The target is a DUF1289 domain-containing protein from the Moraxellaceae, and the sequence used may be one domain of it. The site is mainly a helical stretch near its C-terminus, and the binder is a nanobody.

Target: MEVQLTAALTPCAGKCSTVFGDSVCRGCRRFSHEVIHWNRYSPEEQRLIWQRLDSQLDQILLPLVQIRDEQALDELLRSQQVRLLEKASAGRKIYHALRICQRNPACLERAGLNVSALHLQKIWQLFEQRIYSLAVASFELAWLRAAQFGETAAGANSL

Starting nanobody: QVQLQESGGGLVQPGGSLRLSCAASGDTISNYITGWYRQSPGKQRELVATISRLGVPIHVYSVKGRFTISRENAKNAWYLQMNSLKPEDTGVYYCHALRPYTEISWGQGTQVTVSS

In silico complex, binder last:
Amino acid sequence: MEVQLTAALTPCAGKCSTVFGDSVCRGCRRFSHEVIHWNRYSPEEQRLIWQRLDSQLDQILLPLVQIRDEQALDELLRSQQVRLLEKASAGRKIYHALRICQRNPACLERAGLNVSALHLQKIWQLFEQRIYSLAVASFELAWLRAAQFGETAAGANSL
Amino acid sequence: QVQLQESGGGLVQPGGSLRLSCAASGDTISNYITGWYRQSPGKQRELVATISRLGVPIHVYSVKGRFTISRENAKNAWYLQMNSLKPEDTGVYYCHALRPYTEISWGQGTQVTVSS
């Protein structure tokens, strides 16, 4: 199936909140400056950001949710017209399936996940809390490493 | 301008434990990213653990499960509990604090030596 290509695929979930001074978008978990500057990044830079976002999803979701049937999961995502990069992670796929099932719980029966309708809301609430906290911590670590890098370069020049 | 003072270093046998403390003065730490670096002989200073302003810890792989970072904003302090110490953990441990858009504040360092 041909994906509409008039705009490049972005992590945007339609709820990005960078306007309110958040360090991290609550919808896609990109850093605020990454949302603002997305279209100025090279394809390689965008891929690295995608890899970080997928790694965060994997870290939070793989302990919470098991894939029972990978073909069923892929079929659900395809039938719901979810746009994915070719190497989308397992956590990324689980995230989209849970998001779909939050809006239409009947889809859970065909998602190929070990999640019951009784536990779906609790798992989603845990995910939302944990993924945001991890993304903020990751932003702060990136800030620390950038500050350390600038310090090392300045110190080398001063010493 | 926050000033930082480490304490709790020392000599310990392999398998032992130490608890490092960092006390901050001159500013409150609520808006600071805080953590610990270490420097082994002949190596560059490396991250050990950091704890976000929201209290979310991140530990490097080599210490995960053995070290635990924590912070107490009310006491203007943070800590590194080090268990199951190994000789490769030997080094000078520096606490650090970073408020966004400023430079990193460093402590003077405290020596940790793990040796039989």

Residues are numbered sequentially along each chain, without an antibody numbering scheme. The target helix presents hydrophobic side chains such as F139, L141, W143 and L144 among polar ones such as E140, Q148 and E151. All structures and outcomes here are computed, and none is confirmed by experiment. Each round mutates the running best, initially the starting nanobody.

## Round 1: P100V

Q: The binder's P100, in CDR3, rests against target W143. What does P100V do?

A: Predicted binding is improved, and P100V is carried forward. Binder V100 and Y101 now both contact target F139, while binder T102 gains a backbone hydrogen bond with W143. Removing proline's ring may let the loop settle against the two aromatic side chains.

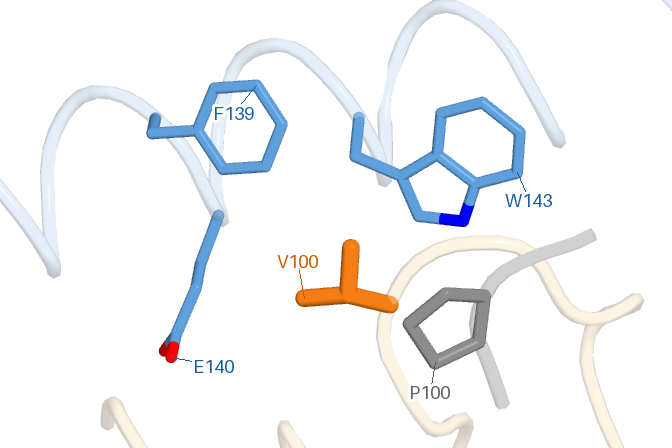
P100V with target F139, E140 and W143, showing the old side chain in gray, the new one in orange and target residues in blue. Throughout, dashed lines are the polar contacts of just the one model drawn; the description keeps to bonds found in a majority of the models.

## Round 2: I104V

Q: Binder I104, in CDR3, lies against target L144, A147 and Q148. How does I104V fare?

A: Computed binding drops sharply, so the running best stands. The model finds no reliable placement for this variant. Valine is just one carbon smaller, which suggests that this patch needs isoleucine's full reach.

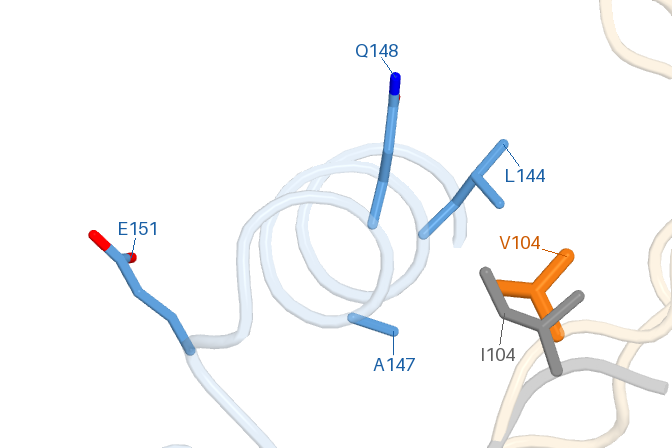
I104V beside target L144, A147, Q148 and E151.

## Round 3: Y101G and T102R

Q: Binder Y101 contacts target F139 and W143, and T102 has the backbone hydrogen bond with W143. What follows from Y101G with T102R?

A: The pair is predicted to bind worse and is dropped. G101 only grazes W143, and R102 makes no consistent contact. Binder V100 shifts from F139 to W143, and L54 loses target S133. Losing the aromatic ring is a plausible cause, though either mutation could contribute.

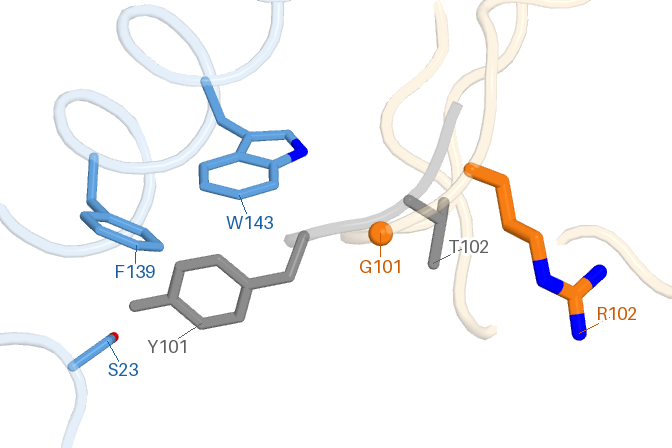
Y101G and T102R with target S23, F139 and W143.

## Round 4: S52T and T102S

Q: Binder S52, in CDR2, sits against target A137, and T102 bonds with W143. What if they exchange residue types through S52T and T102S?

A: By the model, this variant is much less likely to bind, and it is discarded. Its position on the target is uncertain. An added methyl might crowd A137, or a missing one might loosen CDR3.

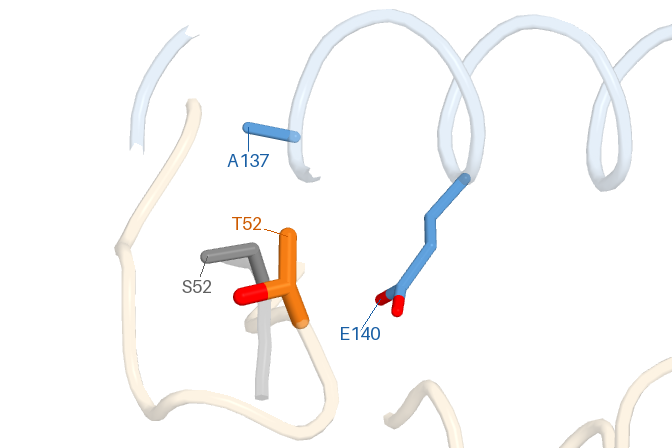
S52T near target A137 and E140.

## Round 5: R53F and V100A

Q: Binder R53, in CDR2, lies against target E140, forming a salt bridge and a backbone hydrogen bond, while V100 touches F139. What do R53F and V100A do?

A: Predicted binding is greatly reduced, and neither mutation is kept. No dependable complex emerges. Phenylalanine cannot form the salt bridge and alanine offers less hydrophobic surface, so both may cost something.

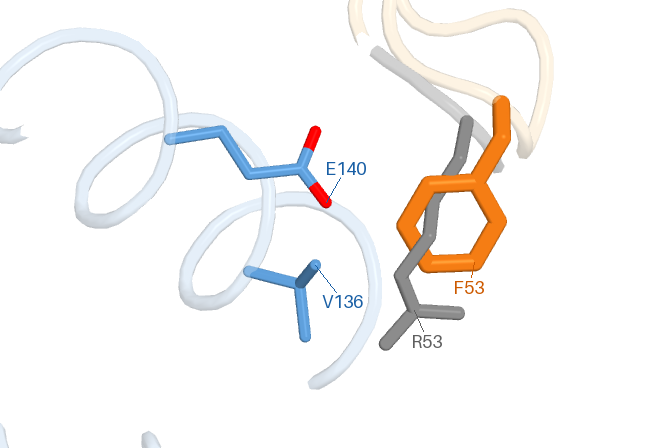
R53F laid onto the earlier design's pose, with target V136 and E140.

## Round 6: R99S and I104K

Q: In the binder's CDR3, R99 only brushes target W143, while I104 covers L144, A147 and Q148. How do R99S and I104K fare?

A: The variant is predicted to bind far worse and is set aside. The model cannot place it with confidence. Lysine brings a charge to a largely nonpolar patch, a likely penalty, although R99S may share the blame.

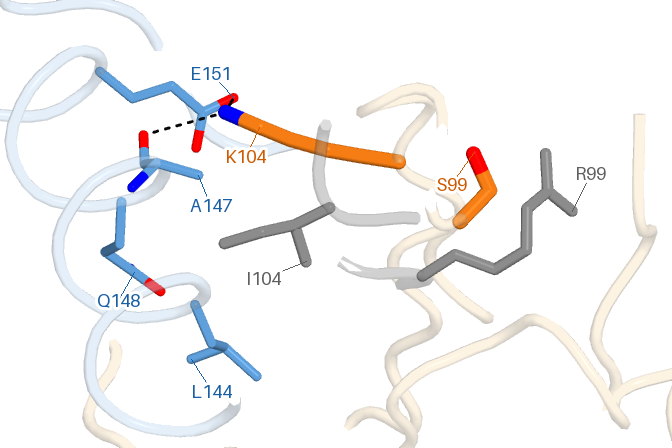
I104K and R99S with target L144, A147, Q148 and E151.

## Round 7: V56Y and T102R

Q: Binder V56, in CDR2, touches target S133 and A137, and T102 bonds with W143. What comes of V56Y with T102R?

A: Computed binding goes down, leaving the running best in place. Y56 keeps the old contacts, adds target L134 and forms a hydrogen bond with target Q59. Binder L54 gains Y132 and V100 gains W143. However, R102 loses the hydrogen bond and Y101 leaves F139. Disturbance of CDR3 may outweigh the gains, but neither mutation is tested alone.

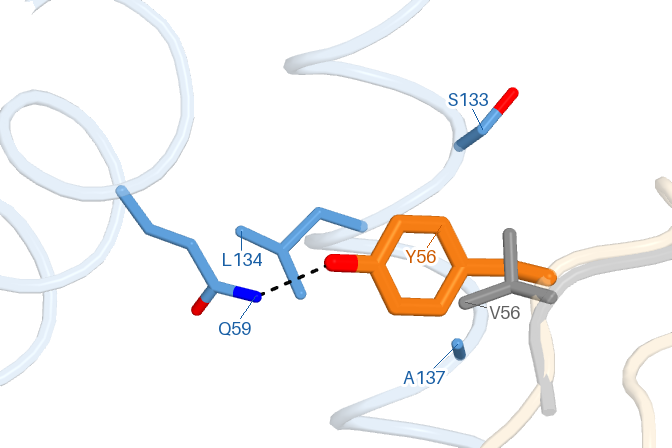
V56Y among target Q59, S133, L134 and A137.

## Round 8: H96F and R99K

Q: Binder H96, at the base of CDR3, meets target L144, and R99 grazes W143. What is the effect of H96F with R99K?

A: Predicted binding falls steeply, so both are dropped. No trustworthy structure of the complex results. Phenylalanine would seem to suit a leucine neighbor and lysine preserves the charge, so the earlier contacts do not explain this outcome.

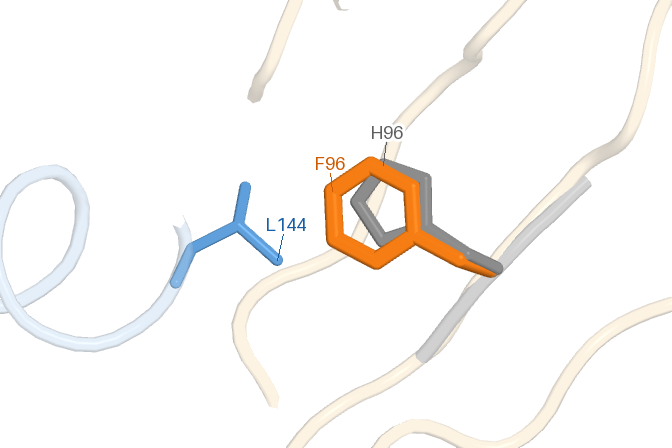
H96F next to target L144.

## Round 9: T28S and I104L

Q: Binder T28, in CDR1, has no lasting target contact, while I104 meets L144, A147 and Q148. What happens with T28S and I104L?

A: The model makes binding far less likely, and the running best stays. The binder has no clear placement. Leucine matches isoleucine in size but branches differently. Together with rounds 2 and 6, this suggests that shape matters at 104, although an effect of T28S cannot be excluded.

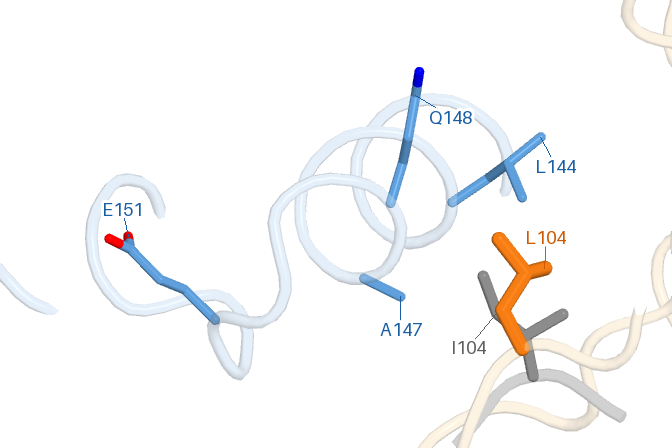
I104L with target L144, A147, Q148 and E151.

## Round 10: R53H and R99Q

Q: Binder R53 pairs with target E140, and R99 lies at the edge of W143. How do R53H and R99Q fare?

A: Computed binding goes down a long way, and neither is retained. The predicted arrangement is unreliable. Histidine is shorter than arginine and mostly neutral, so it probably cannot replace the salt bridge. R99 may matter too, since every variant changing it so far does badly, though always with a second mutation.

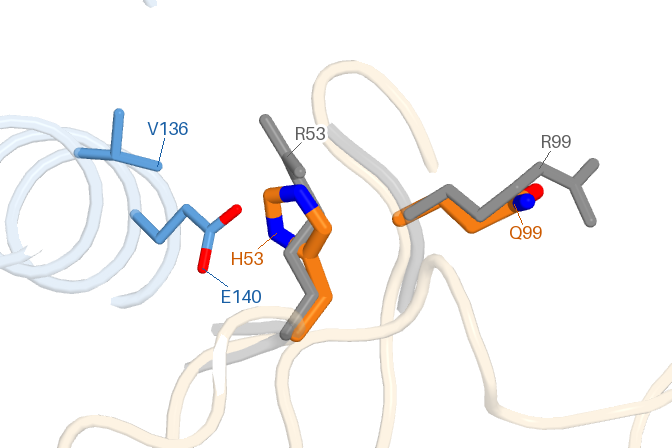
R53H and R99Q with target V136 and E140.

## Round 11: I58M and Y101L

Q: Binder I58, in CDR2, contacts target A137 and L141, while Y101 contacts F139 and W143. What do I58M and Y101L bring?

A: This pair is predicted to bind much worse and is left behind. The model settles on no convincing complex. Both new residues are hydrophobic, so shape may be the issue: leucine lacks tyrosine's flat ring, and methionine lacks isoleucine's branch.

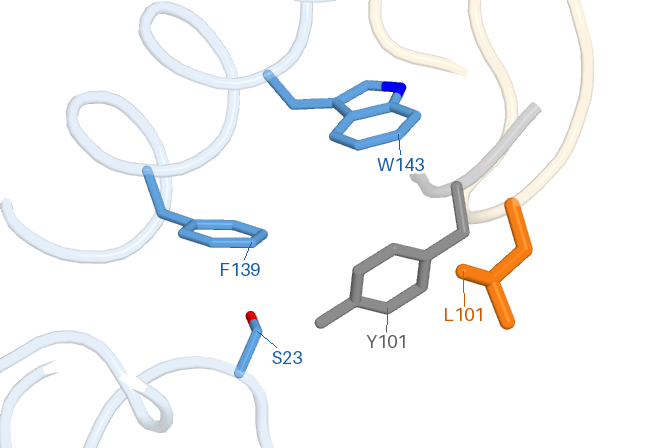
Y101L laid onto the earlier design's pose, with target S23, F139 and W143.

## Round 12: I33M and T34S

Q: In the binder's CDR1, I33 touches target E140, and T34 has no regular contact. What results from I33M with T34S?

A: Computed binding goes up, and both mutations join P100V in the running best. M33 contacts target L141 and L144 as well as E140, while S34 stays off the interface. Binder L54 gains Y132 and V100 gains E140, though I58 loses A137. Methionine's longer, flexible chain plausibly fills space beside the leucines, but its effect is not isolated.

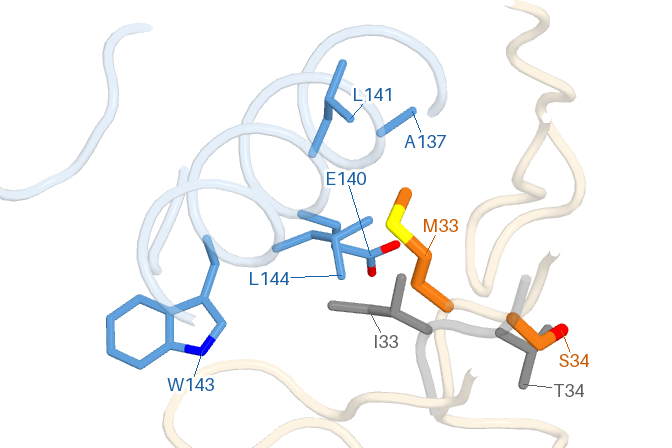
I33M and T34S with target A137, E140, L141, W143 and L144.

## Round 13: S52A and E103R

Q: Binder S52 sits against target A137, and E103, in CDR3, makes no steady contact. What do S52A and E103R change?

A: The variant is predicted to bind better and becomes the running best. A52 still meets A137, and R103 has no stable partner. Binder R53 loses its packing against E140 but keeps the salt bridge and hydrogen bond. These contacts do not explain the gain. Alanine may suit the small nonpolar spot, or the charge reversal may complement the helix's glutamates from a distance.

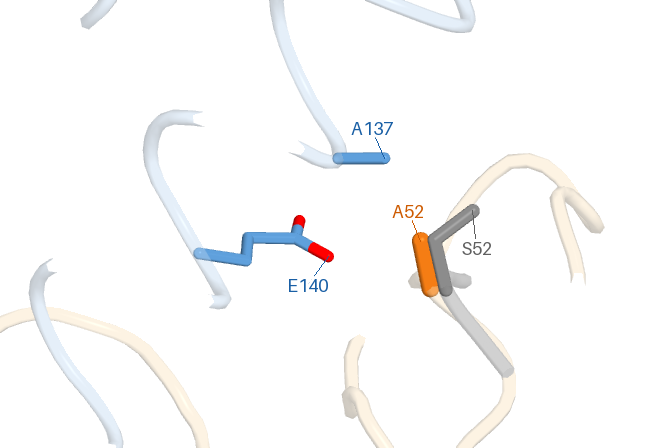
S52A beside target A137 and E140.

## Round 14: L54Q

Q: Binder L54, in CDR2, lies across target Y132, S133 and V136. How does L54Q fare?

A: Predicted binding is reduced, so leucine stays. Q54 forms a hydrogen bond with S133 but gives up the packing against all three residues. One polar bond apparently does not repay the lost hydrophobic contact.

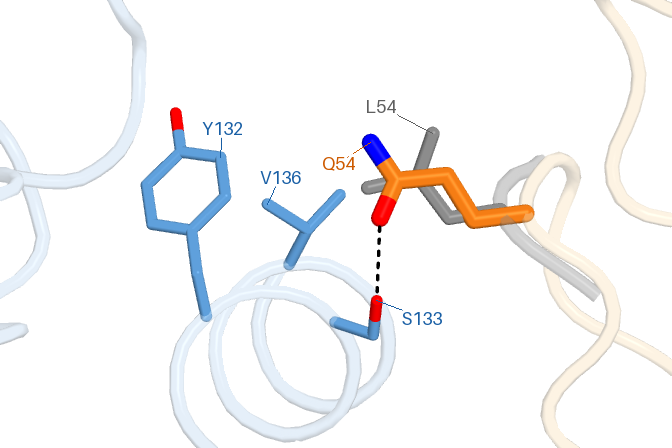
L54Q with target Y132, S133 and V136.

## Round 15: R53E and T102Y

Q: Binder R53 forms the salt bridge with target E140, and T102 bonds with W143. What follows from R53E with T102Y?

A: By the model, binding is far less likely, and the running best holds. No credible placement is found. Glutamate at 53 would be expected to repel E140, and a bulky tyrosine may also disturb CDR3.

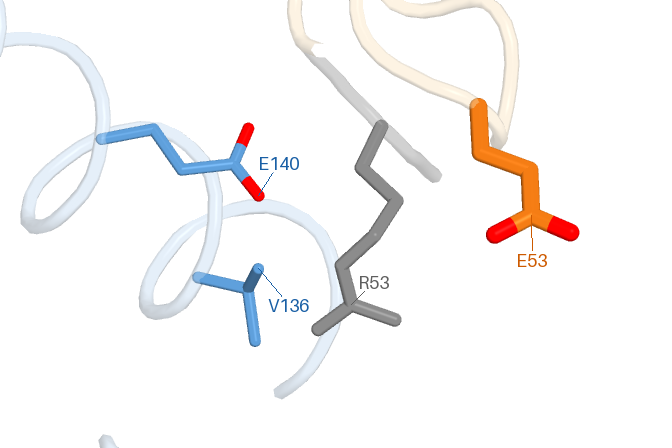
R53E laid onto the earlier design's pose, with target V136 and E140.

## What the target wants

The best design overall comes from round 13 and carries I33M, T34S, S52A, P100V and E103R. It is predicted to bind far better than the start, with moderate confidence in the modelled interface.

Final nanobody: QVQLQESGGGLVQPGGSLRLSCAASGDTISNYMSGWYRQSPGKQRELVATIARLGVPIHVYSVKGRFTISRENAKNAWYLQMNSLKPEDTGVYYCHALRVYTRISWGQGTQVTVSS

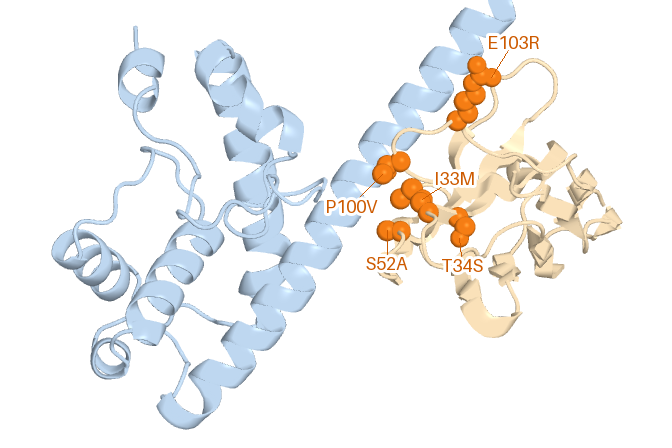
The whole final complex, with the target in pale blue, the binder in pale orange and side chains that differ from the start as orange spheres.

The predictions favor close hydrophobic cover along the target helix. In the binder's CDR2, that means leucine at 54 over Y132 and V136, a small residue at 52 against A137, and V56 and I58 alongside. In CDR1, methionine at 33 reaches L141 and L144. In CDR3, valine at 100 and tyrosine at 101 meet F139 and W143, H96 and L98 cover L144, and isoleucine at 104 fits against L144, A147 and Q148.

Polar contacts complete the modelled interface. Binder R53 pairs with target E140 and T102 bonds with W143, while framework Y37 and R45 bond with Q148, and W106 with E151.

The predictions argue against shortening I104 or making position 54 polar, both tested alone. They also discourage replacing R53, R99, Y101 or T102, though that evidence comes only from paired mutations.